Q: The target is a bacterial ABM domain-containing protein with this sequence: MITRVFRIQVHKEYVNEFEHDYKNISVPLVKSQRGLLSVETGKTLSEGIDEYIMISRWQDIDMLKAFVGESWQKALIPSGMEKYVQQCWVEHYETEQA

The starting minibinder is: STALRDAGLSPELIREFARLSRRVLAAGDPARMRREFKAFFERNPEMRDFLSPSIREALYDQPQFVAAMLTMAENDLAQ

Structure prediction before any mutation:
């Protein structure tokens, strides 16, 4: 099982537009992909920053690559959404149920 | 996922979006893709307004994003 951890800090002026796109487009879009086992999202508990996570779990690396493409080790930000991004990170793990 | 239908978009509109997406992906012409999506949103303000300006810009410029949105639309229609 492959776990992709995406983390994003969003510019304050775009938080409402980002949250709308994240919940209504990004999550359903990921949920529709072949080989996705689960997806969950979160917002930081820290004050003074607007940080969000998406944790997705994939059957294998080939299914993940089919979704994100050859540059799978990098964050995938659609061109119209780059203006939201203050900073972002993505990490990948081979995981198993404890 | 039924996110598109849950937003109040009709199955007929979702099918039209899917057909357009397949057509522009098959053509492989960036200028045509941008032109056809802009025309589609002008004809269909309910889809335009559901999708933020940022999502619409991604549809205009990124075939990989169009392919992902097409998959989402097909799954919505299949449920």
């Amino acid at each position: 099982m492959i776990t992709r951890v995406f983390r994003i800090q969003v510019h304050k002026e775009y938080v409402n537009e980002f949250e709308h796109d994240y919940k209504n487009i990004s999550v359903p879009l990921v949920k529709s992909q072949r080989g996705l086992l689960s997806v969950e999202t979160g917002k930081t508990l820290s004050e003074g920053i607007d940080e969000y996570i998406m944790i997705s779990r994939w059957q294998d690396i080939d299914m993940l690559k089919a979704f994100v493409g050859e540059s799978w080790q990098k964050a995938l930000i659609p061109s119209g959404m780059e203006k939201y991004v203050q900073q972002c990170w993505v990490e990948h793990y081979e995981t198993e149920q404890a | 996922s039924t996110a598109l239908r849950d937003a109040g978009l009709s199955p007929e509109l979702i099918r039209e979006f899917a057909r357009l997406s397949r057509r522009v992906l098959a053509a492989g012409d960036p200028a045509r893709m941008r032109r056809e999506f802009k025309a589609f949103f002008e004809r269909n303000p309910e889809m335009r307004d559901f999708l933020s300006p940022s999502i619409r810009e991604a549809l205009y410029d990124q075939p990989q994003f169009v392919a992902a949105m097409l998959t989402m639309a097909e799954n919505d229609l299949a449920q």

A: All structures and outcomes here come from a structure prediction model, so real binding may differ.

Q: How is a mutant with F50L, L51N and T71N in the binder predicted to bind, compared with the starting design as the reference?

A: More weakly, so the reference stays. Binder F50 rests against target N24 and I25, and the neighbouring loop residue L51 also covers I25. Their replacements only graze that isoleucine. N71 trades contact with target S32 for a hydrogen bond to Q33. Thinner nonpolar cover over I25 may contribute, but the three mutations cannot be separated here.

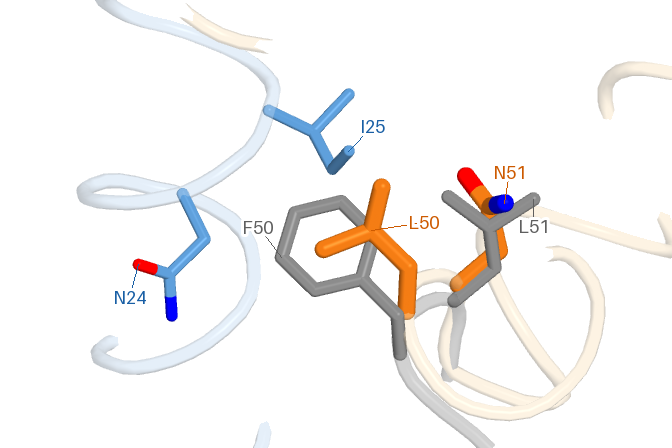
F50L and L51N near target N24 and I25, with old side chains gray, new ones orange and target residues blue. Each close-up shows one of several predicted models, with close polar atoms joined by dashes; the text counts only contacts that most of the models share.

Q: How do S52I, S54I and F65Y together look for predicted binding?

A: Very poor; the model cannot place this mutant reliably on the target. In the reference, binder S52 hydrogen-bonds to target D21, and S54 to E17, K83, Y84 and the G80 backbone. Isoleucine has no hydroxyl for such bonds. F65Y also brings a polar group to a ring lying against nonpolar target L29 and P78. Any of these could be responsible.

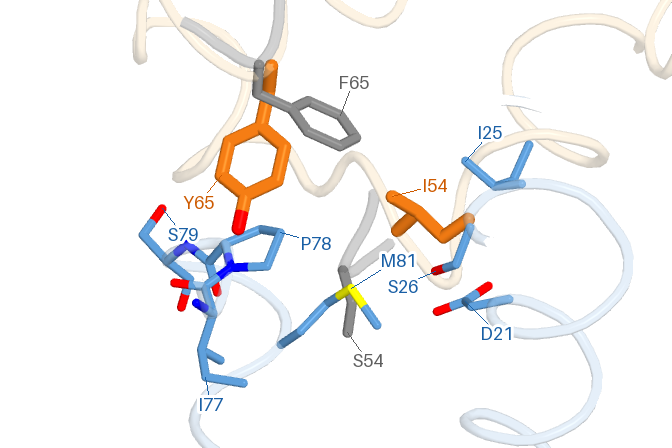
S54I and F65Y laid onto the reference pose, with target residues including D21, I25, P78 and M81.

Q: Should I expect A68H to leave binding intact, or change it?

A: Expect a change for the better, and this mutant becomes the reference. Alanine, in the binder's sixth helix, touches only target L29. Histidine keeps that contact, reaches target F67 and hydrogen-bonds to its backbone. The gain probably comes from a ring that offers both a flat packing surface and a polar nitrogen.

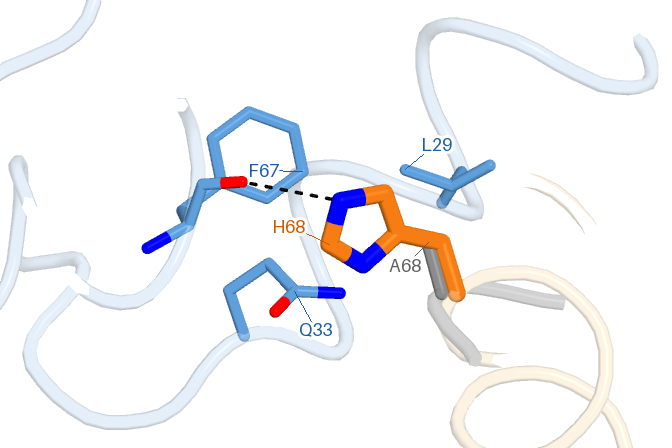
A68H beside target L29, Q33 and F67.

Q: Would F50Y tighten or loosen the modelled grip?

A: Neither, likely, so the reference is unchanged. Both residues touch target N24 and bond to H20 through their own backbone. Tyrosine adds a hydrogen bond to the N24 backbone but gives up contact with I25, and the two effects may cancel.

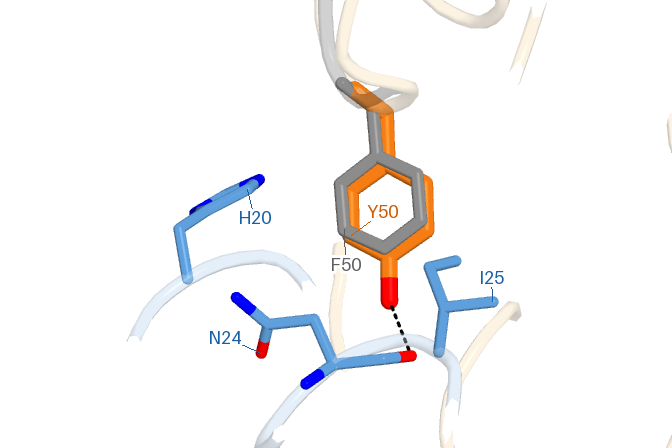
F50Y beside target H20, N24 and I25.

Q: True or false: the E16S mutant is predicted to bind less tightly than the reference.

A: False; computed binding is roughly equal, and the mutation is not kept. Position 16 lies in the binder's second helix, where neither glutamate nor serine makes lasting contact with the target.

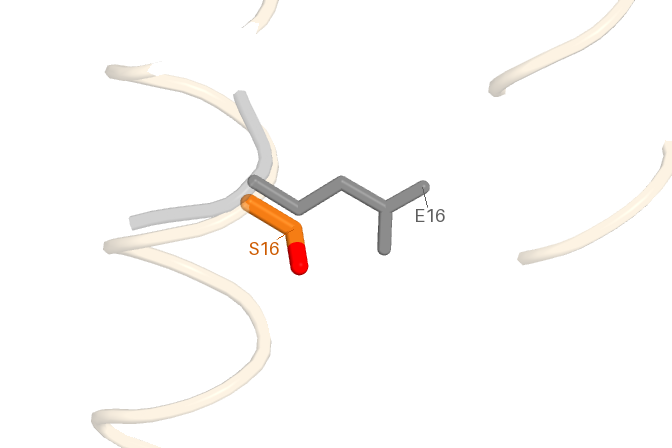
E16S, with no target residue close enough to be drawn.

Q: Describe how the mutant with F50T, L51Q and S54E binds in the prediction.

A: Far more weakly than the reference, with no dependable binding position. It swaps both nonpolar binder residues over target I25 for polar ones. It also replaces the small S54 with a longer, negative side chain near target E17, where crowding and repulsion are plausible. The share of each mutation is unknown.

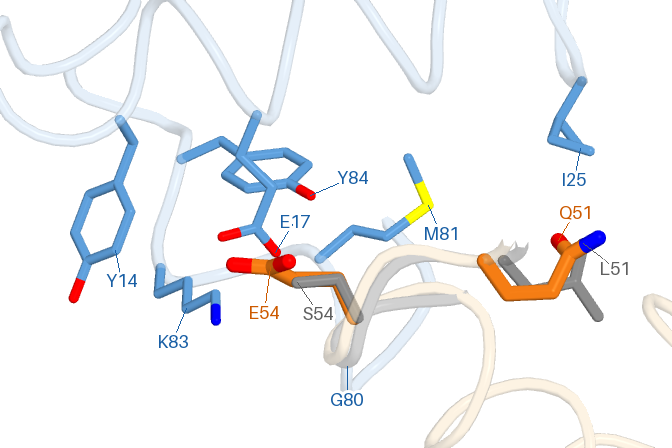
S54E and L51Q laid onto the reference pose, with target residues including E17, I25, K83 and Y84.

Q: How does N75Y look for binding?

A: Unremarkable, with predicted binding about the same, so N75 stays. This asparagine near the binder's C-terminus touches target S32 and hydrogen-bonds to its backbone. Tyrosine keeps the contact without the bond, which suggests that the bond is dispensable or that the larger ring compensates.

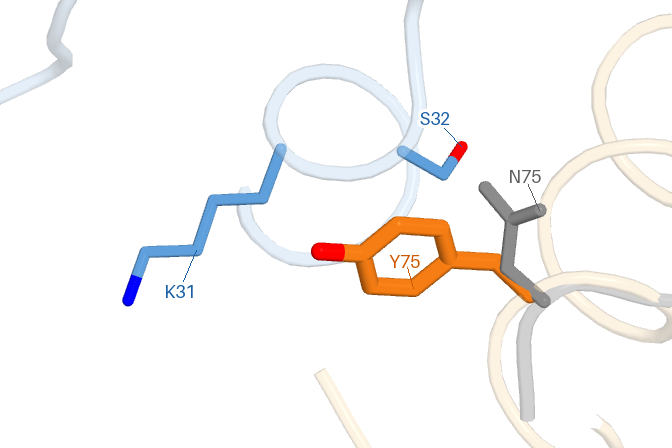
N75Y beside target K31 and S32.

Q: Should I expect F50R to preserve binding, or alter it?

A: Expect it to stay roughly intact, which leaves the reference in place. Arginine loses the phenylalanine's contacts with target N24 and I25 and only brushes H20, while binder L51 also comes off I25. Elsewhere, binder Q62 and Q64 gain hydrogen bonds to the backbone of target S79 and V68, which may compensate. Position 50 apparently need not be aromatic.

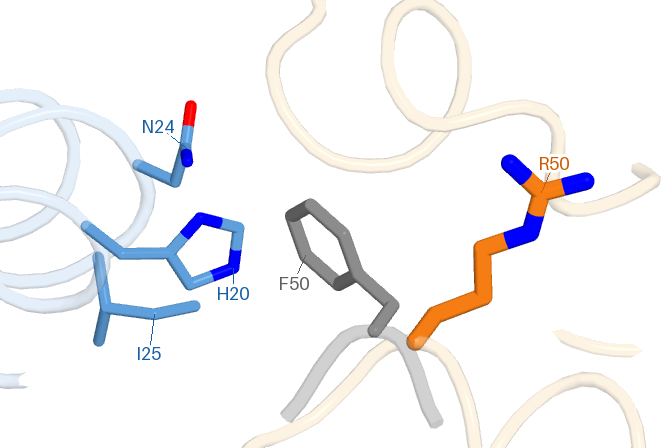
F50R beside target H20, N24 and I25.

Q: Would M72R strengthen or weaken the hold on the target?

A: It is predicted to weaken it greatly, and no convincing complex forms. Binder M72, in the sixth helix, lies against P28 and L29 on a target helix. Flexible, nonpolar methionine suits that surface, whereas arginine probably forces a charge into a spot with no partner for it.

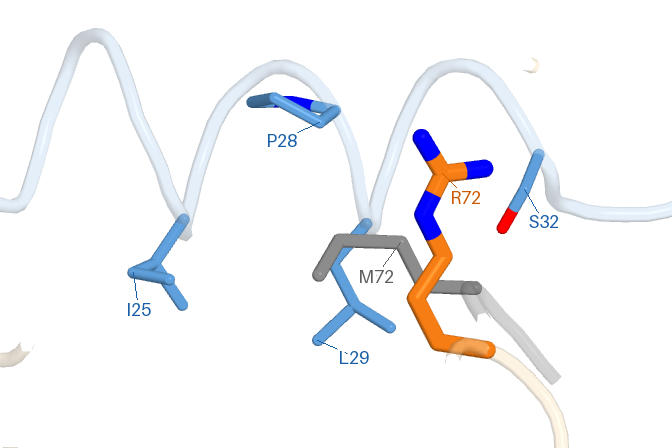
M72R with target I25, P28, L29 and S32.

Q: True or false: T71D lowers the predicted affinity.

A: True, it binds less tightly in the model and is dropped. Binder T71 sits against target S32, while aspartate makes only glancing contact with S32 and Q33. Threonine's branched shape may fit better, and a carboxylate is costly to shield from water without a good hydrogen bond in return.

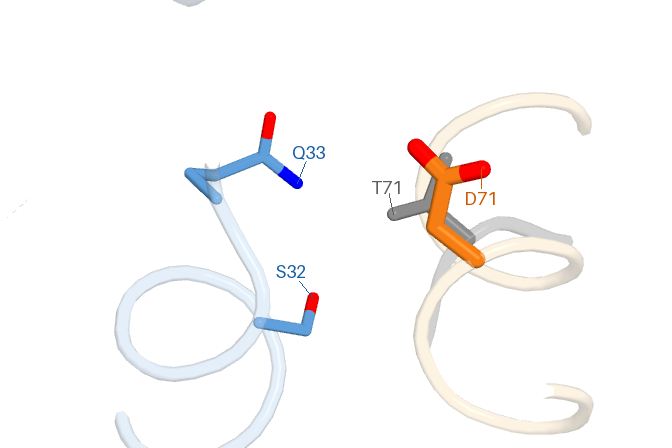
T71D beside target S32 and Q33.

Q: How does a mutant combining E16S, D49N and F50Y compare with the reference?

A: It is predicted to bind more tightly, and all three mutations join A68H in the new reference. Y50 hydrogen-bonds to the backbone of target N24 and this time keeps contact with I25, though the bond to H20 goes. Binder Q62 and Q64 gain bonds to the backbone of target S79 and V68.

Positions 16 and 49 stay clear of the target, but both lose a negative charge, which might help against a partner bearing E17 and D21. Since E16S and F50Y each changed little alone and D49N has no separate test, the credit belongs to the combination.

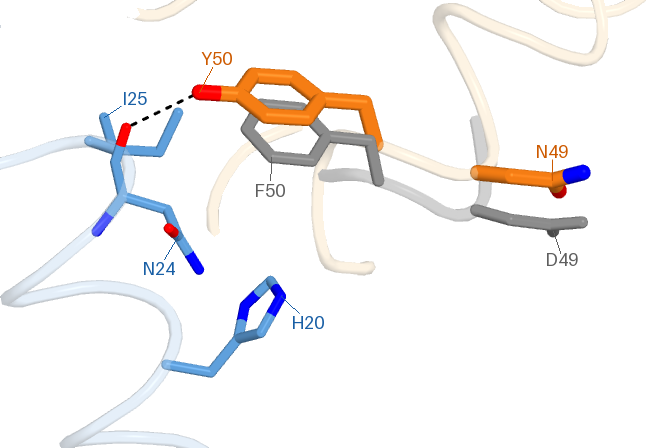
F50Y and D49N near target H20, N24 and I25.

Q: What is the outlook for binding with S54V?

A: Very poor; predicted binding deteriorates sharply. Valine still touches target K83 and Y84, but the serine's hydrogen bonds to these, E17 and the G80 backbone all vanish. Binder Q62 and Q64 lose their bonds to the target backbone too. This single mutation suggests that the site needs a small hydroxyl side chain, which also fits the earlier results with isoleucine and glutamate.

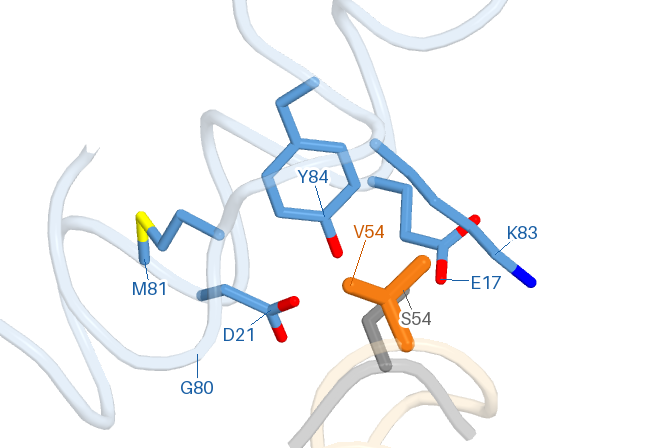
S54V with target residues including E17, G80, K83 and Y84.

Q: Should I expect R15E, Y50F and H68A together to leave binding as it is?

A: No, expect a large change for the worse. Binder A68 retains target L29 but loses the contact and hydrogen bond with F67. F50 exchanges the bond to target N24 for one to H20. R15E makes the binder more negative at a position away from the interface. Losing the histidine probably matters, given its earlier benefit alone, but the other mutations may contribute.

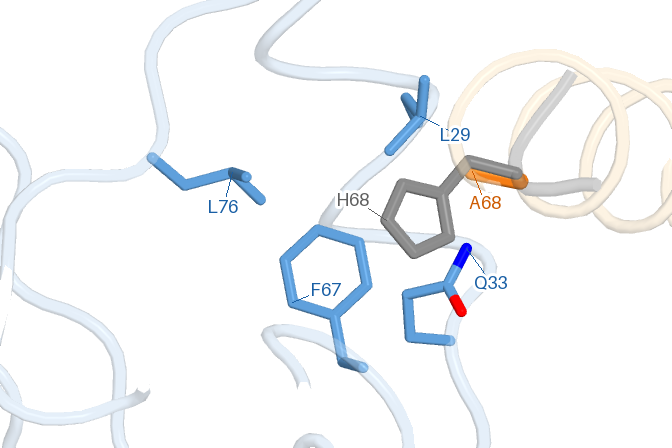
H68A with target L29, Q33, F67 and L76.

Q: Would A3N tighten or loosen the grip?

A: Loosen it, according to the prediction. Alanine in the binder's first helix touches target P28, and asparagine fails to hold that contact. Binder Y50 also loses its contacts with target N24 and I25. A methyl group seems a better match for the nonpolar proline ring than an amide is.

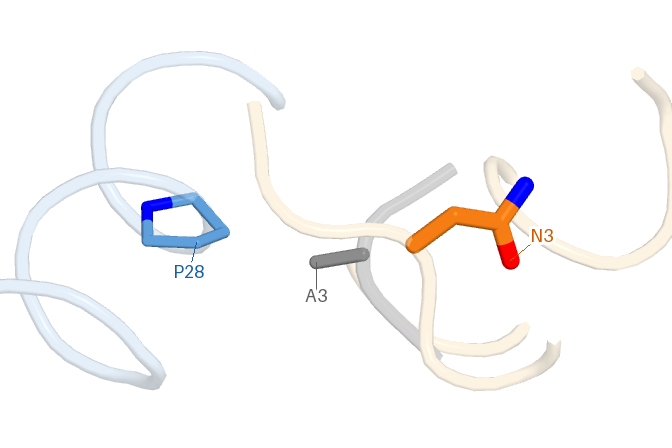
A3N beside target P28.

Q: True or false: the Q62D mutant is expected to bind less tightly than the reference.

A: False; it binds more tightly in the model and becomes the reference. Binder Q62 lies in a loop, touching target P78 and S79 and hydrogen-bonding to the S79 backbone. Aspartate lets go of P78 but keeps both interactions with S79. A shorter, charged side chain might hold that bond more firmly, though the contacts alone do not explain the gain.

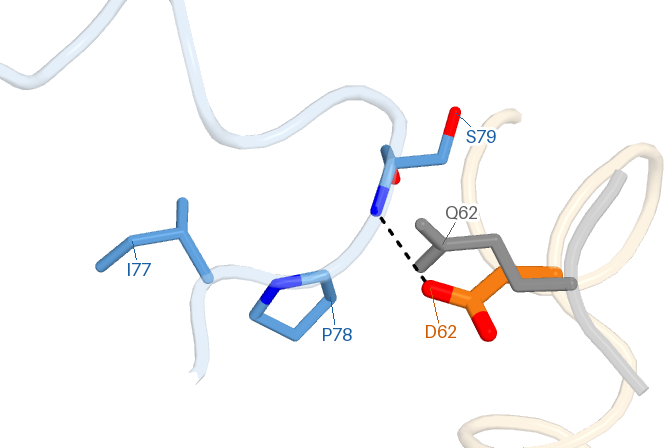
Q62D beside target I77, P78 and S79.

Q: Describe the predicted binding of the F65L mutant.

A: It is far weaker than that of the reference. Binder F65 spans target I25, L29 and P78, linking a helix to a loop. Leucine only skims P78, while binder Y50 loses I25 and S54 loses its bond to E17. Being nonpolar is apparently not enough here; the site seems to need the ring's size and reach.

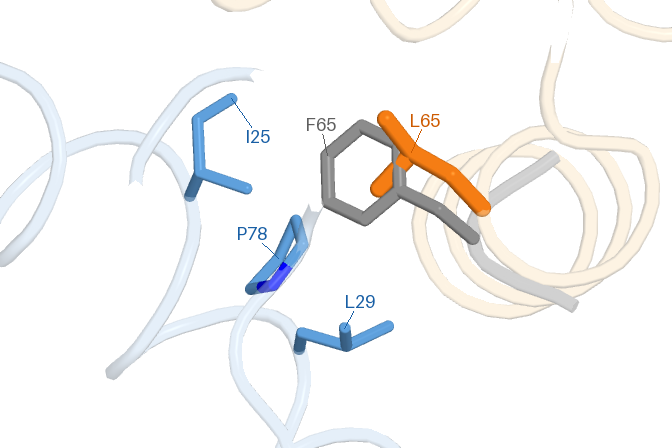
F65L with target I25, L29 and P78.

Q: How does A58I look for binding?

A: Very poor; computed binding falls steeply. A58, in the binder's fifth helix, forms a backbone-to-backbone hydrogen bond with target S79. Isoleucine touches target P78, G80 and M81, but that bond disappears, as do the packing contacts of binder S54 with Y84 and I55 with M81. The added bulk probably wedges the backbones apart.

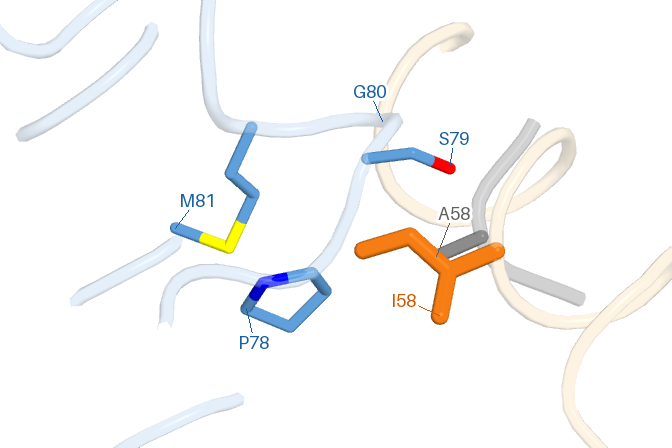
A58I with target P78, S79, G80 and M81.

Q: Which design comes out best overall?

A: The one carrying E16S, D49N, F50Y, Q62D and A68H, with a confidently modelled interface and far better predicted binding than the start: STALRDAGLSPELIRSFARLSRRVLAAGDPARMRREFKAFFERNPEMRNYLSPSIREALYDDPQFVAHMLTMAENDLAQ

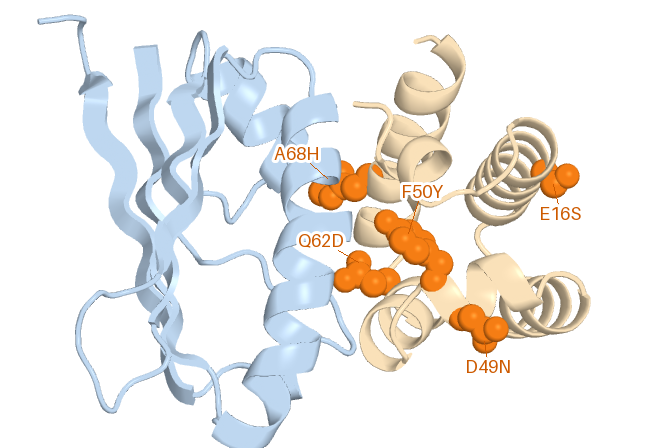
The whole final complex, with the target pale blue, the binder pale orange and side chains that differ from the start as orange spheres.

Q: What does this target want from a binder?

A: The predictions favor nonpolar cover over target I25, P28 and L29, chiefly from a large ring at binder F65 and methionine at 72, helped by A3. L51, I55 and M69 line the same surface but have no individual tests. Around it, they favor well-fitted polar groups: S54 among target E17, G80, K83 and Y84, D62 at the S79 backbone, and H68 at F67. Binder position 58 does best small, as alanine, and threonine suits 71. Positions 50 and 75 are more tolerant, with Y50 favored in combination with S16 and N49.

The predictions argue against losing the hydroxyl at 54, adding bulk at 58, shrinking 65, or placing asparagine at 3, aspartate at 71 or arginine at 72.